The target is an antibiotic biosynthesis monooxygenase family protein from Sansalvadorimonas.

Target sequence (residues cited without a prefix): MYVVIFQATVAITDEESYREYSTTAVRLRDMALNRFGCLNFVAMMEGDQELALSWWPDEASIRRWKAEADHTMAQKLGRKQWYNGYKVEVAKIERQYEVPAKATQSY

Starting antibody Fv (heavy chain H: and light chain L:, each numbered sequentially): VH: QVHLVQSGAEVKEPGSSVTVSCKASGGFTEDDRISWVRQAPGQGLEWMGGIEPIFGRPTSAQRFQGRVTFTADESTTTVYMDLSSLRSDDTAVYYCARESFEVSDSGDYSTLGVSYSWGQGTLVTVSS VL: EIVMTQSPATLSLSSGERATLSCRASRSIYYFLAWYQQKPGQAPRLLIYDASNRATGFSARFAGSGSGTEFTLTISSLQSEDSAIYYCQQLYDIKALTFGQGTKVEIK

Modelled complex:
Amino acid sequence: MYVVIFQATVAITDEESYREYSTTAVRLRDMALNRFGCLNFVAMMEGDQELALSWWPDEASIRRWKAEADHTMAQKLGRKQWYNGYKVEVAKIERQYEVPAKATQSY
Amino acid sequence: QVHLVQSGAEVKEPGSSVTVSCKASGGFTEDDRISWVRQAPGQGLEWMGGIEPIFGRPTSAQRFQGRVTFTADESTTTVYMDLSSLRSDDTAVYYCARESFEVSDSGDYSTLGVSYSWGQGTLVTVSS
Amino acid sequence: EIVMTQSPATLSLSSGERATLSCRASRSIYYFLAWYQQKPGQAPRLLIYDASNRATGFSARFAGSGSGTEFTLTISSLQSEDSAIYYCQQLYDIKALTFGQGTKVEIK
Repeated sequence: MYVVIFQATVAITDEESYREYSTTAVRLRDMALNRFGCLNFVAMMEGDQELALSWWPDEASIRRWKAEADHTMAQKLGRKQWYNGYKVEVAKIERQYEVPAKATQSY
Repeated sequence: QVHLVQSGAEVKEPGSSVTVSCKASGGFTEDDRISWVRQAPGQGLEWMGGIEPIFGRPTSAQRFQGRVTFTADESTTTVYMDLSSLRSDDTAVYYCARESFEVSDSGDYSTLGVSYSWGQGTLVTVSS
Repeated sequence: EIVMTQSPATLSLSSGERATLSCRASRSIYYFLAWYQQKPGQAPRLLIYDASNRATGFSARFAGSGSGTEFTLTISSLQSEDSAIYYCQQLYDIKALTFGQGTKVEIK
């Protein structure tokens, strides 16, 4: 199992560019989870800092999704100004454990 | 050319199990899935699930979970579909189909999940 | 599960006419749609992939279009060899691929 770690400084200042960015991000996340075999996807913002994490069963699935993401991004006029720097890391998960969430109870 | 050759027709009793084999020419890659699709007489196509042979990773359609098992043997380039607890409404032609997740060299998208090569079909008849 | 709905169920036309087949998805599948042709006693044959790309061995009379939830297969000049059942398939949810119920095309 692999995790893709994306970290970026978001440089978008106008509302129209935010809508294009947000729409593109939603589309790419939706495709990752349904079409490309992404197991889980978590994204968060703190100020202008974006952190996005995605989990994948193998590197072939990551390669396929990256090809789709690159193609989608090439069609976006404002994409060159969305970020002031970003980093992408691909890490293999060597160990994991989970404590399942408890079912919600009414008391 | 990619060829898929399936095992022969079978007649089964209710409650029994069937195994249908699908031999692929040319071997498997990490971008291959072999899917199984059935068609009851006079009816449409129904996707049952499949297996990514290199990863040994099966996927079953919800309605067949608990009854269907997909396995692969890379050394013989063969995949298998096992369907248990047979009923008369399982009477159908069962097809294997080769899907590719490979990204095109022409710069186009991957043709993920597209069944570009089909086996000849295997008639499974469940006697009433 | 993504439901694929084809219309009409049967399309009876004269040779040379334009056939228009509809396929509708219960949610957006973007462009991840295929069309298959099936003749009696044969396995299905890939006709269109990625909504609009024609597979090798099919005439330019066949054209696919659409995206999102609405898709169309057009046969611009219907020939006798085009008499078959046509199925659409969504390829978006790779854990639950689904077919439409089919449209039978026949020559009057």

All structures and changes in binding described here are computed predictions rather than measurements.

## Variant 1: H:S110→P

The substitution H:S110→P, in CDR-H3, greatly reduces predicted binding. The serine makes no consistent contact with the target in the starting design, yet with proline the antibody cannot be placed reliably. Lost contacts do not explain this, though proline may restrict the backbone shapes the loop needs. The starting design remains the running best.

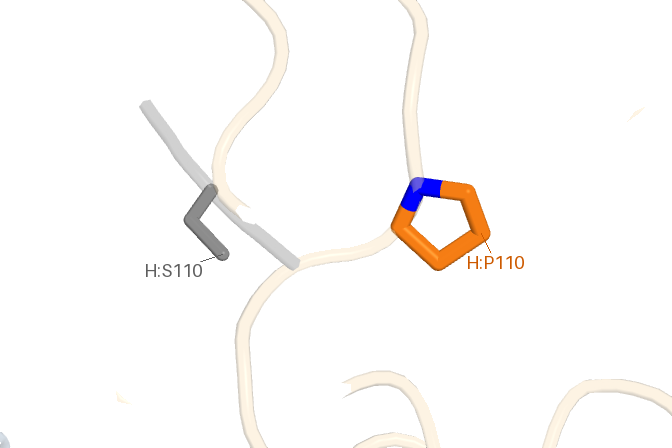
H:S110→P on the earlier design's pose, with the old side chain gray and the new one orange; target residues, blue in the close-ups, are too distant to appear here. Here and below, any dashes link polar atoms that lie close in one sampled model; the text counts only contacts that most of the models share.

## Variant 2: L:F32→A

Predicted binding is sharply reduced by L:F32→A in CDR-L1. The phenylalanine lies against target residues M31, R35 and F36, whose nonpolar portions suit an aromatic ring. Alanine keeps only a methyl group, probably too little to cover this patch, and the variant has no dependable binding mode.

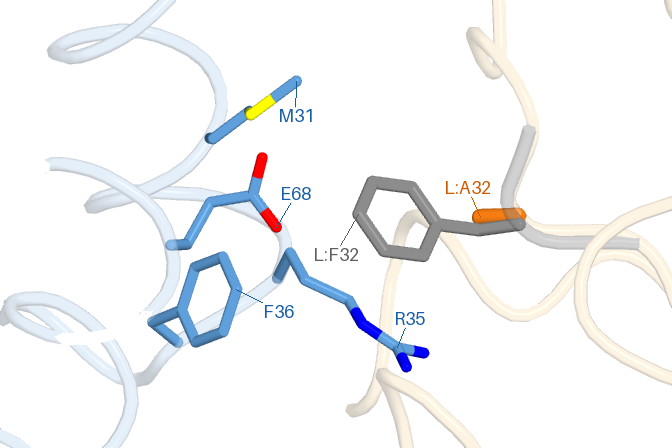
L:F32→A on the earlier design's pose, with target residues M31, R35, F36 and E68.

## Variant 3: H:D105→E

With H:D105→E in CDR-H3, predicted binding is essentially unchanged. Neither residue holds a lasting contact with the target, so keeping the charge while adding a methylene group appears to matter little. The substitution is not kept.

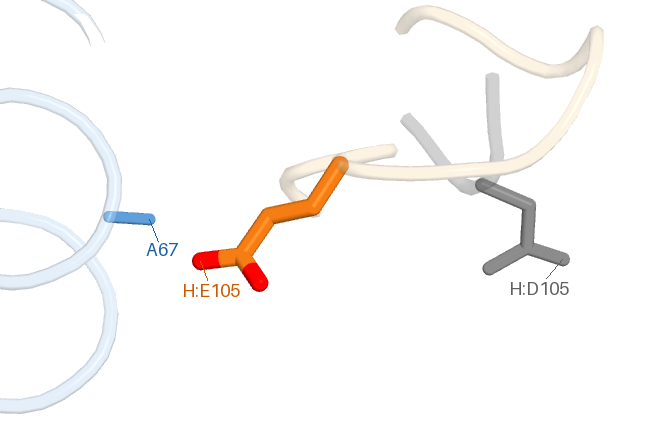
H:D105→E and target residue A67, with the old binder overlaid on the new pose.

## Variant 4: H:R57→L

In CDR-H2, H:R57→L leaves predicted binding much reduced. The arginine forms a salt bridge with target D58, which uncharged leucine cannot do. The new complex is too uncertain to inspect, but the missing charge pair is a likely cause.

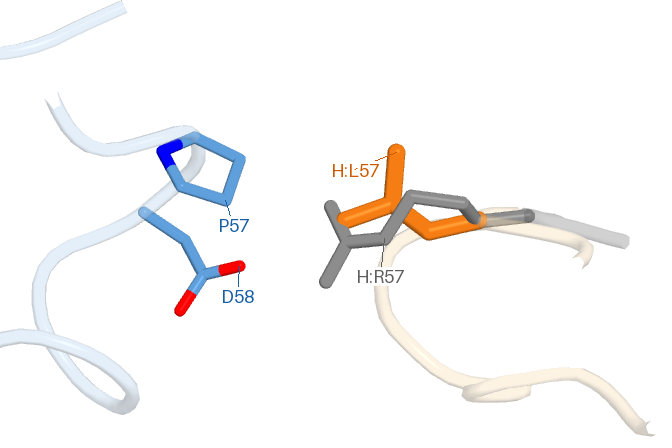
H:R57→L beside target residues P57 and D58.

## Variant 5: H:F55→R

Predicted binding stays about the same after H:F55→R, also in CDR-H2. The phenylalanine rests against target D58. Arginine instead sits near the like charge of target R64, and H:E30 loses its backbone hydrogen bond to R64. Both changes look unfavorable, so the contacts do not explain the tolerance. The running best keeps phenylalanine.

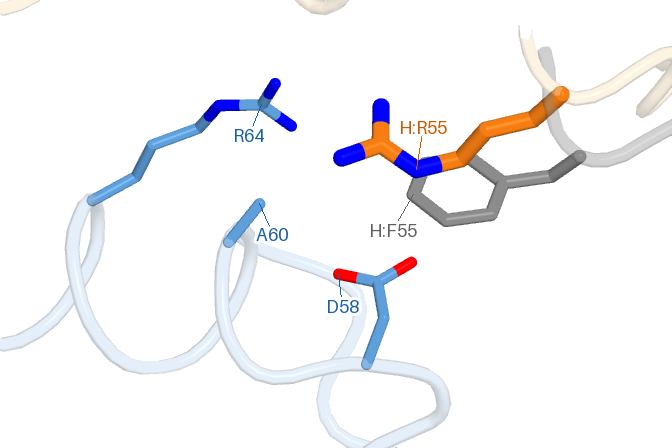
H:F55→R with target residues D58, A60 and R64.

## Variant 6: L:I94→D

The CDR-L3 substitution L:I94→D brings a large reduction in predicted binding. Isoleucine presses against target R35. Aspartate might seem a natural partner for arginine, but no reliable complex emerges. This position may need to meet the arginine with nonpolar surface, which a short, strongly hydrated carboxylate supplies poorly.

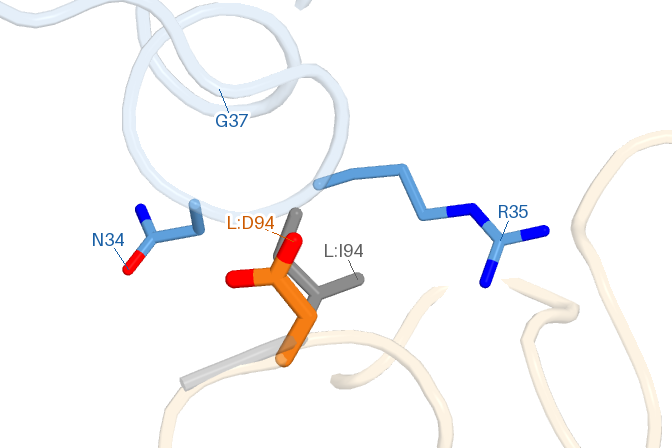
L:I94→D on the earlier design's pose, with target residues N34, R35 and G37.

## Variant 7: L:F32→K

L:F32→K strongly reduces predicted binding. The ring that covers target M31, R35 and F36 is gone, and the antibody's placement becomes uncertain. Lysine is long but flexible, and would bring a positive charge near R35. Taken with the alanine result, this suggests that the site favors a broad, uncharged surface.

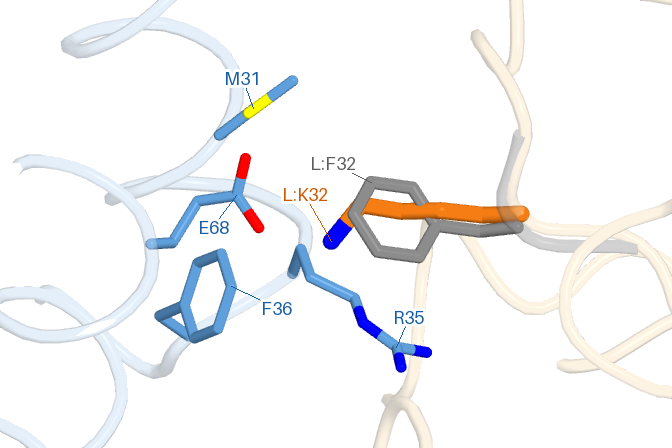
L:F32→K on the earlier design's pose, with target residues M31, R35, F36 and E68.

## Variant 8: H:F55→L

With H:F55→L, predicted binding is reduced. Leucine still lies against target D58, so the partner is the same. The difference may be in the quality of the fit, since a branched side chain offers less flat surface than a ring.

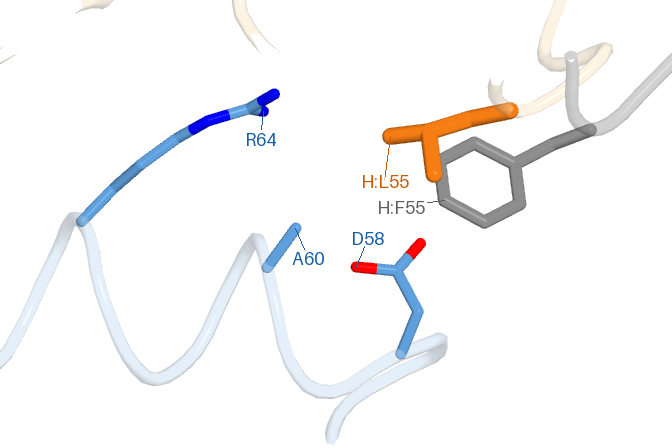
H:F55→L with target residues D58, A60 and R64.

## Variant 9: H:R57→I

Predicted binding is greatly reduced by H:R57→I. Like leucine, isoleucine cannot form the salt bridge to target D58 and yields no trustworthy complex. Two differently branched hydrophobic residues give the same result, which points to a need for arginine's charge, its reach or both.

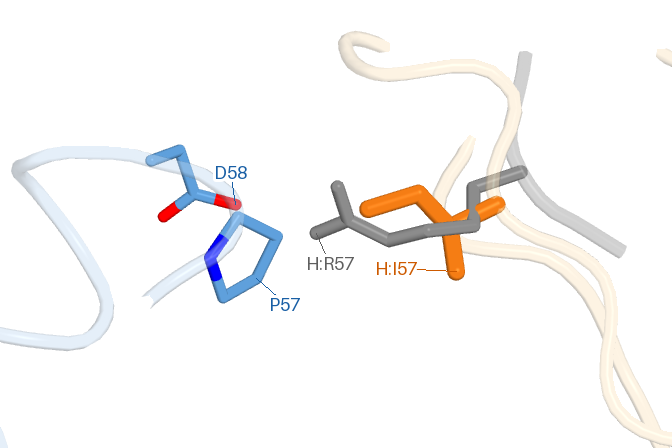
H:R57→I beside target residues P57 and D58.

## Variant 10: H:F55→V

The substitution H:F55→V reduces predicted binding. Valine only grazes target D58, where phenylalanine sits snugly, and elsewhere L:F32 loses contact with target F36. The shorter side chain probably fills its site poorly, and the distant loss may reflect a small shift of the whole Fv.

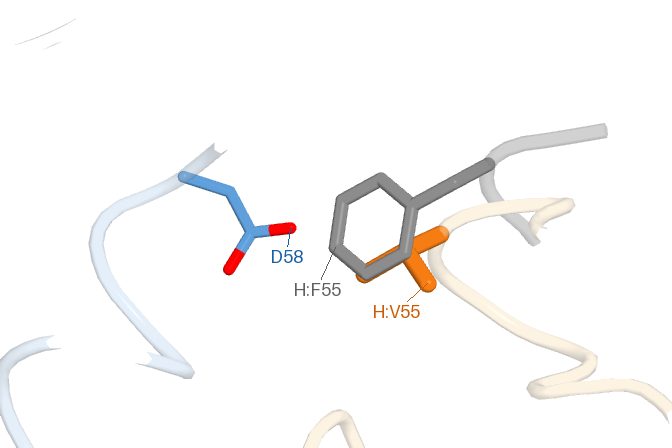
H:F55→V with target residue D58.

## Variant 11: H:V114→Y

Predicted binding is improved by H:V114→Y in CDR-H3. Valine has no regular contact with the target, whereas the larger tyrosine just reaches target R35. So light a touch hardly explains the gain, and the ring may also support the neighboring loops. This variant becomes the running best, and H:Y114 is carried forward.

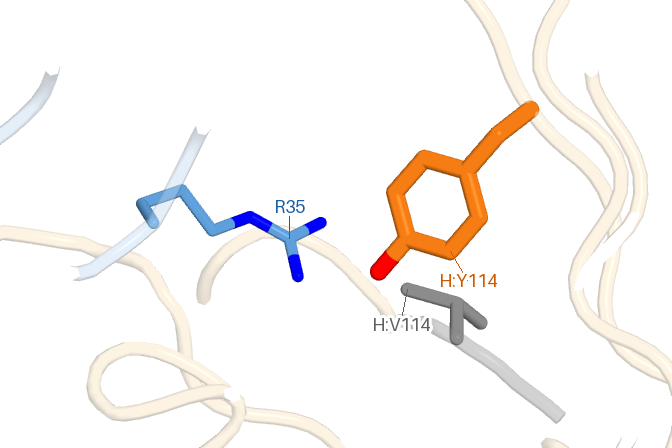
H:V114→Y and target residue R35, with the old binder overlaid on the new pose.

## Variant 12: L:L91→Y

Against the new running best, L:L91→Y in CDR-L3 reduces predicted binding. The backbone hydrogen bond from this position to target R35 survives, but other contacts rearrange. H:F55 gains contact with target A60 and H:F101 with A67, while H:T111 gains a hydrogen bond to R35. In exchange, H:R57 leaves target P57, H:L112 leaves F36, and L:Y92 loses its main-chain hydrogen bond with R35. The bulkier ring seems to push the interface into a poorer arrangement, and leucine is retained.

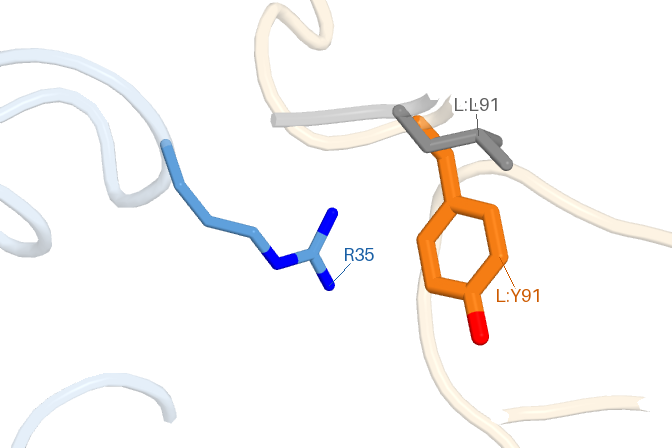
L:L91→Y with target residue R35.

## Variant 13: H:F55→L

Made in the presence of H:Y114, H:F55→L again reduces predicted binding. The ring's close contact with target D58 gives way to glancing contacts with D58, A60 and R64. H:E52 gains a salt bridge to target R64, but H:R57 also approaches that positive charge, and H:L112 loses contact with target F36. The new salt bridge apparently does not compensate for the looser fit.

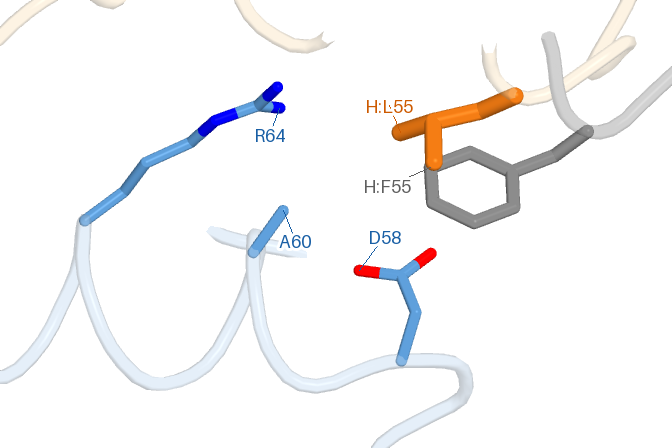
H:F55→L shown with target residues D58, A60 and R64.

## Variant 14: H:S110→P

Predicted binding is reduced when H:S110→P is made in the current running best. Here the serine sits against target A67 and makes a backbone hydrogen bond to target D70. Proline keeps the A67 contact but loses the bond. It has no amide hydrogen and little conformational freedom, so a backbone effect could account for both results at this position.

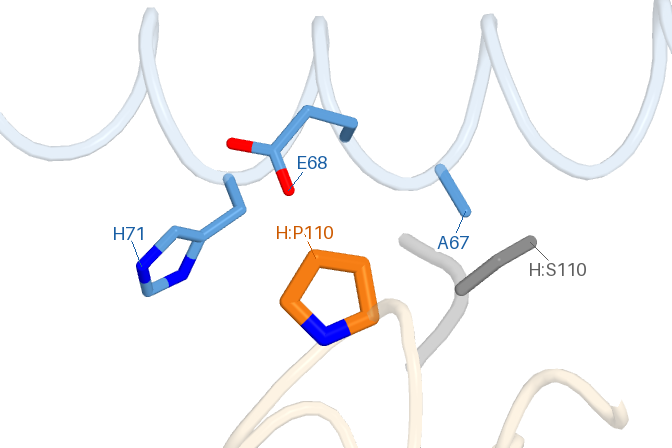
H:S110→P and target residues A67, E68 and H71, with the old binder overlaid on the new pose.

## Variant 15: L:Y92→F

In CDR-L3, L:Y92→F improves predicted binding. In the running best, tyrosine hydrogen-bonds to target N34 and to the backbone of target D30. Phenylalanine gives up those bonds but still lies across D30, M31, N34 and R35, and keeps the main-chain hydrogen bond with R35. A hydroxyl must shed water to enter an interface, and its bonds here may not repay that cost. The variant becomes the running best.

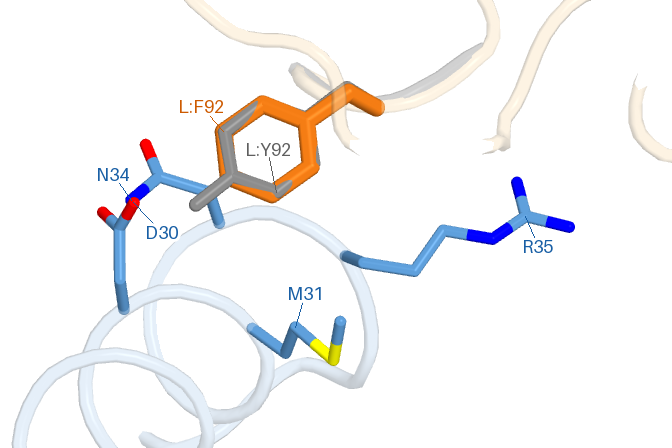
L:Y92→F with target residues D30, M31, N34 and R35.

## Variant 16: H:F55→N

With H:F55→N, predicted binding is reduced. The small, polar asparagine only brushes target D58, against which the ring fits closely. H:E99 loses its salt bridge to target R35, H:S110 loses contact with target A67, and H:V103 trades target R63 for A67. As with leucine and valine, a smaller residue seems unable to stand in for the ring, and phenylalanine stays.

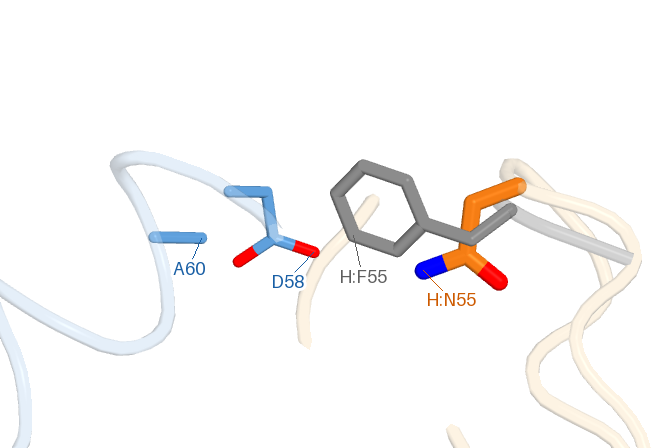
H:F55→N with target residues D58 and A60.

## The resulting design

The best design overall carries H:V114→Y and L:Y92→F. Its predicted binding is greatly improved over the start, and its interface is modelled with confidence.

Final sequence: VH: QVHLVQSGAEVKEPGSSVTVSCKASGGFTEDDRISWVRQAPGQGLEWMGGIEPIFGRPTSAQRFQGRVTFTADESTTTVYMDLSSLRSDDTAVYYCARESFEVSDSGDYSTLGYSYSWGQGTLVTVSS VL: EIVMTQSPATLSLSSGERATLSCRASRSIYYFLAWYQQKPGQAPRLLIYDASNRATGFSARFAGSGSGTEFTLTISSLQSEDSAIYYCQQLFDIKALTFGQGTKVEIK

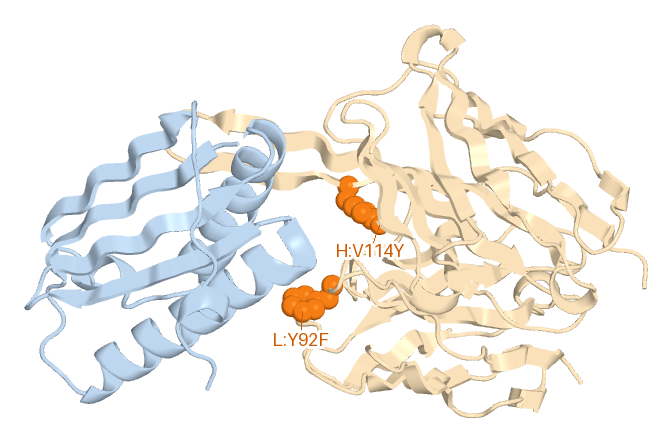
The whole final complex, with the target pale blue, the binder pale orange and the substituted side chains H:Y114 and L:F92 as orange spheres.

## What this target wants from a binder

The predictions favor aromatic and nonpolar side chains against the target helix that carries D30, M31, N34, R35 and F36. Phenylalanine is preferred to alanine or lysine at L:F32 and to tyrosine at L:F92, and isoleucine to aspartate at L:I94. Target R35 is the hub of this region. It touches all of these residues and H:F101, forms a salt bridge with H:E99, and hydrogen-bonds to the CDR-L3 backbone. Nearby, H:Y114 is favored over valine, although it makes little direct contact.

At target D58, the predictions favor the long, positive H:R57 alongside a large side chain at H:F55. Only arginine matches phenylalanine there among the residues tried, perhaps because it too combines reach with a flat group.

The final model also pairs H:E30 and H:D31 with target R63 and R64, lays CDR-H3 along the helix from R63 to A74, and joins L:R27 and L:Y30 to target D30 and L:Y31 to target E68. Most of these contacts are untested by substitution, so their importance is less certain.

The changes predicted to be worth avoiding are removing the ring at L:F32, placing an acid at L:I94, making H:R57 aliphatic, shrinking H:F55, enlarging L:L91 to tyrosine and putting proline at H:S110.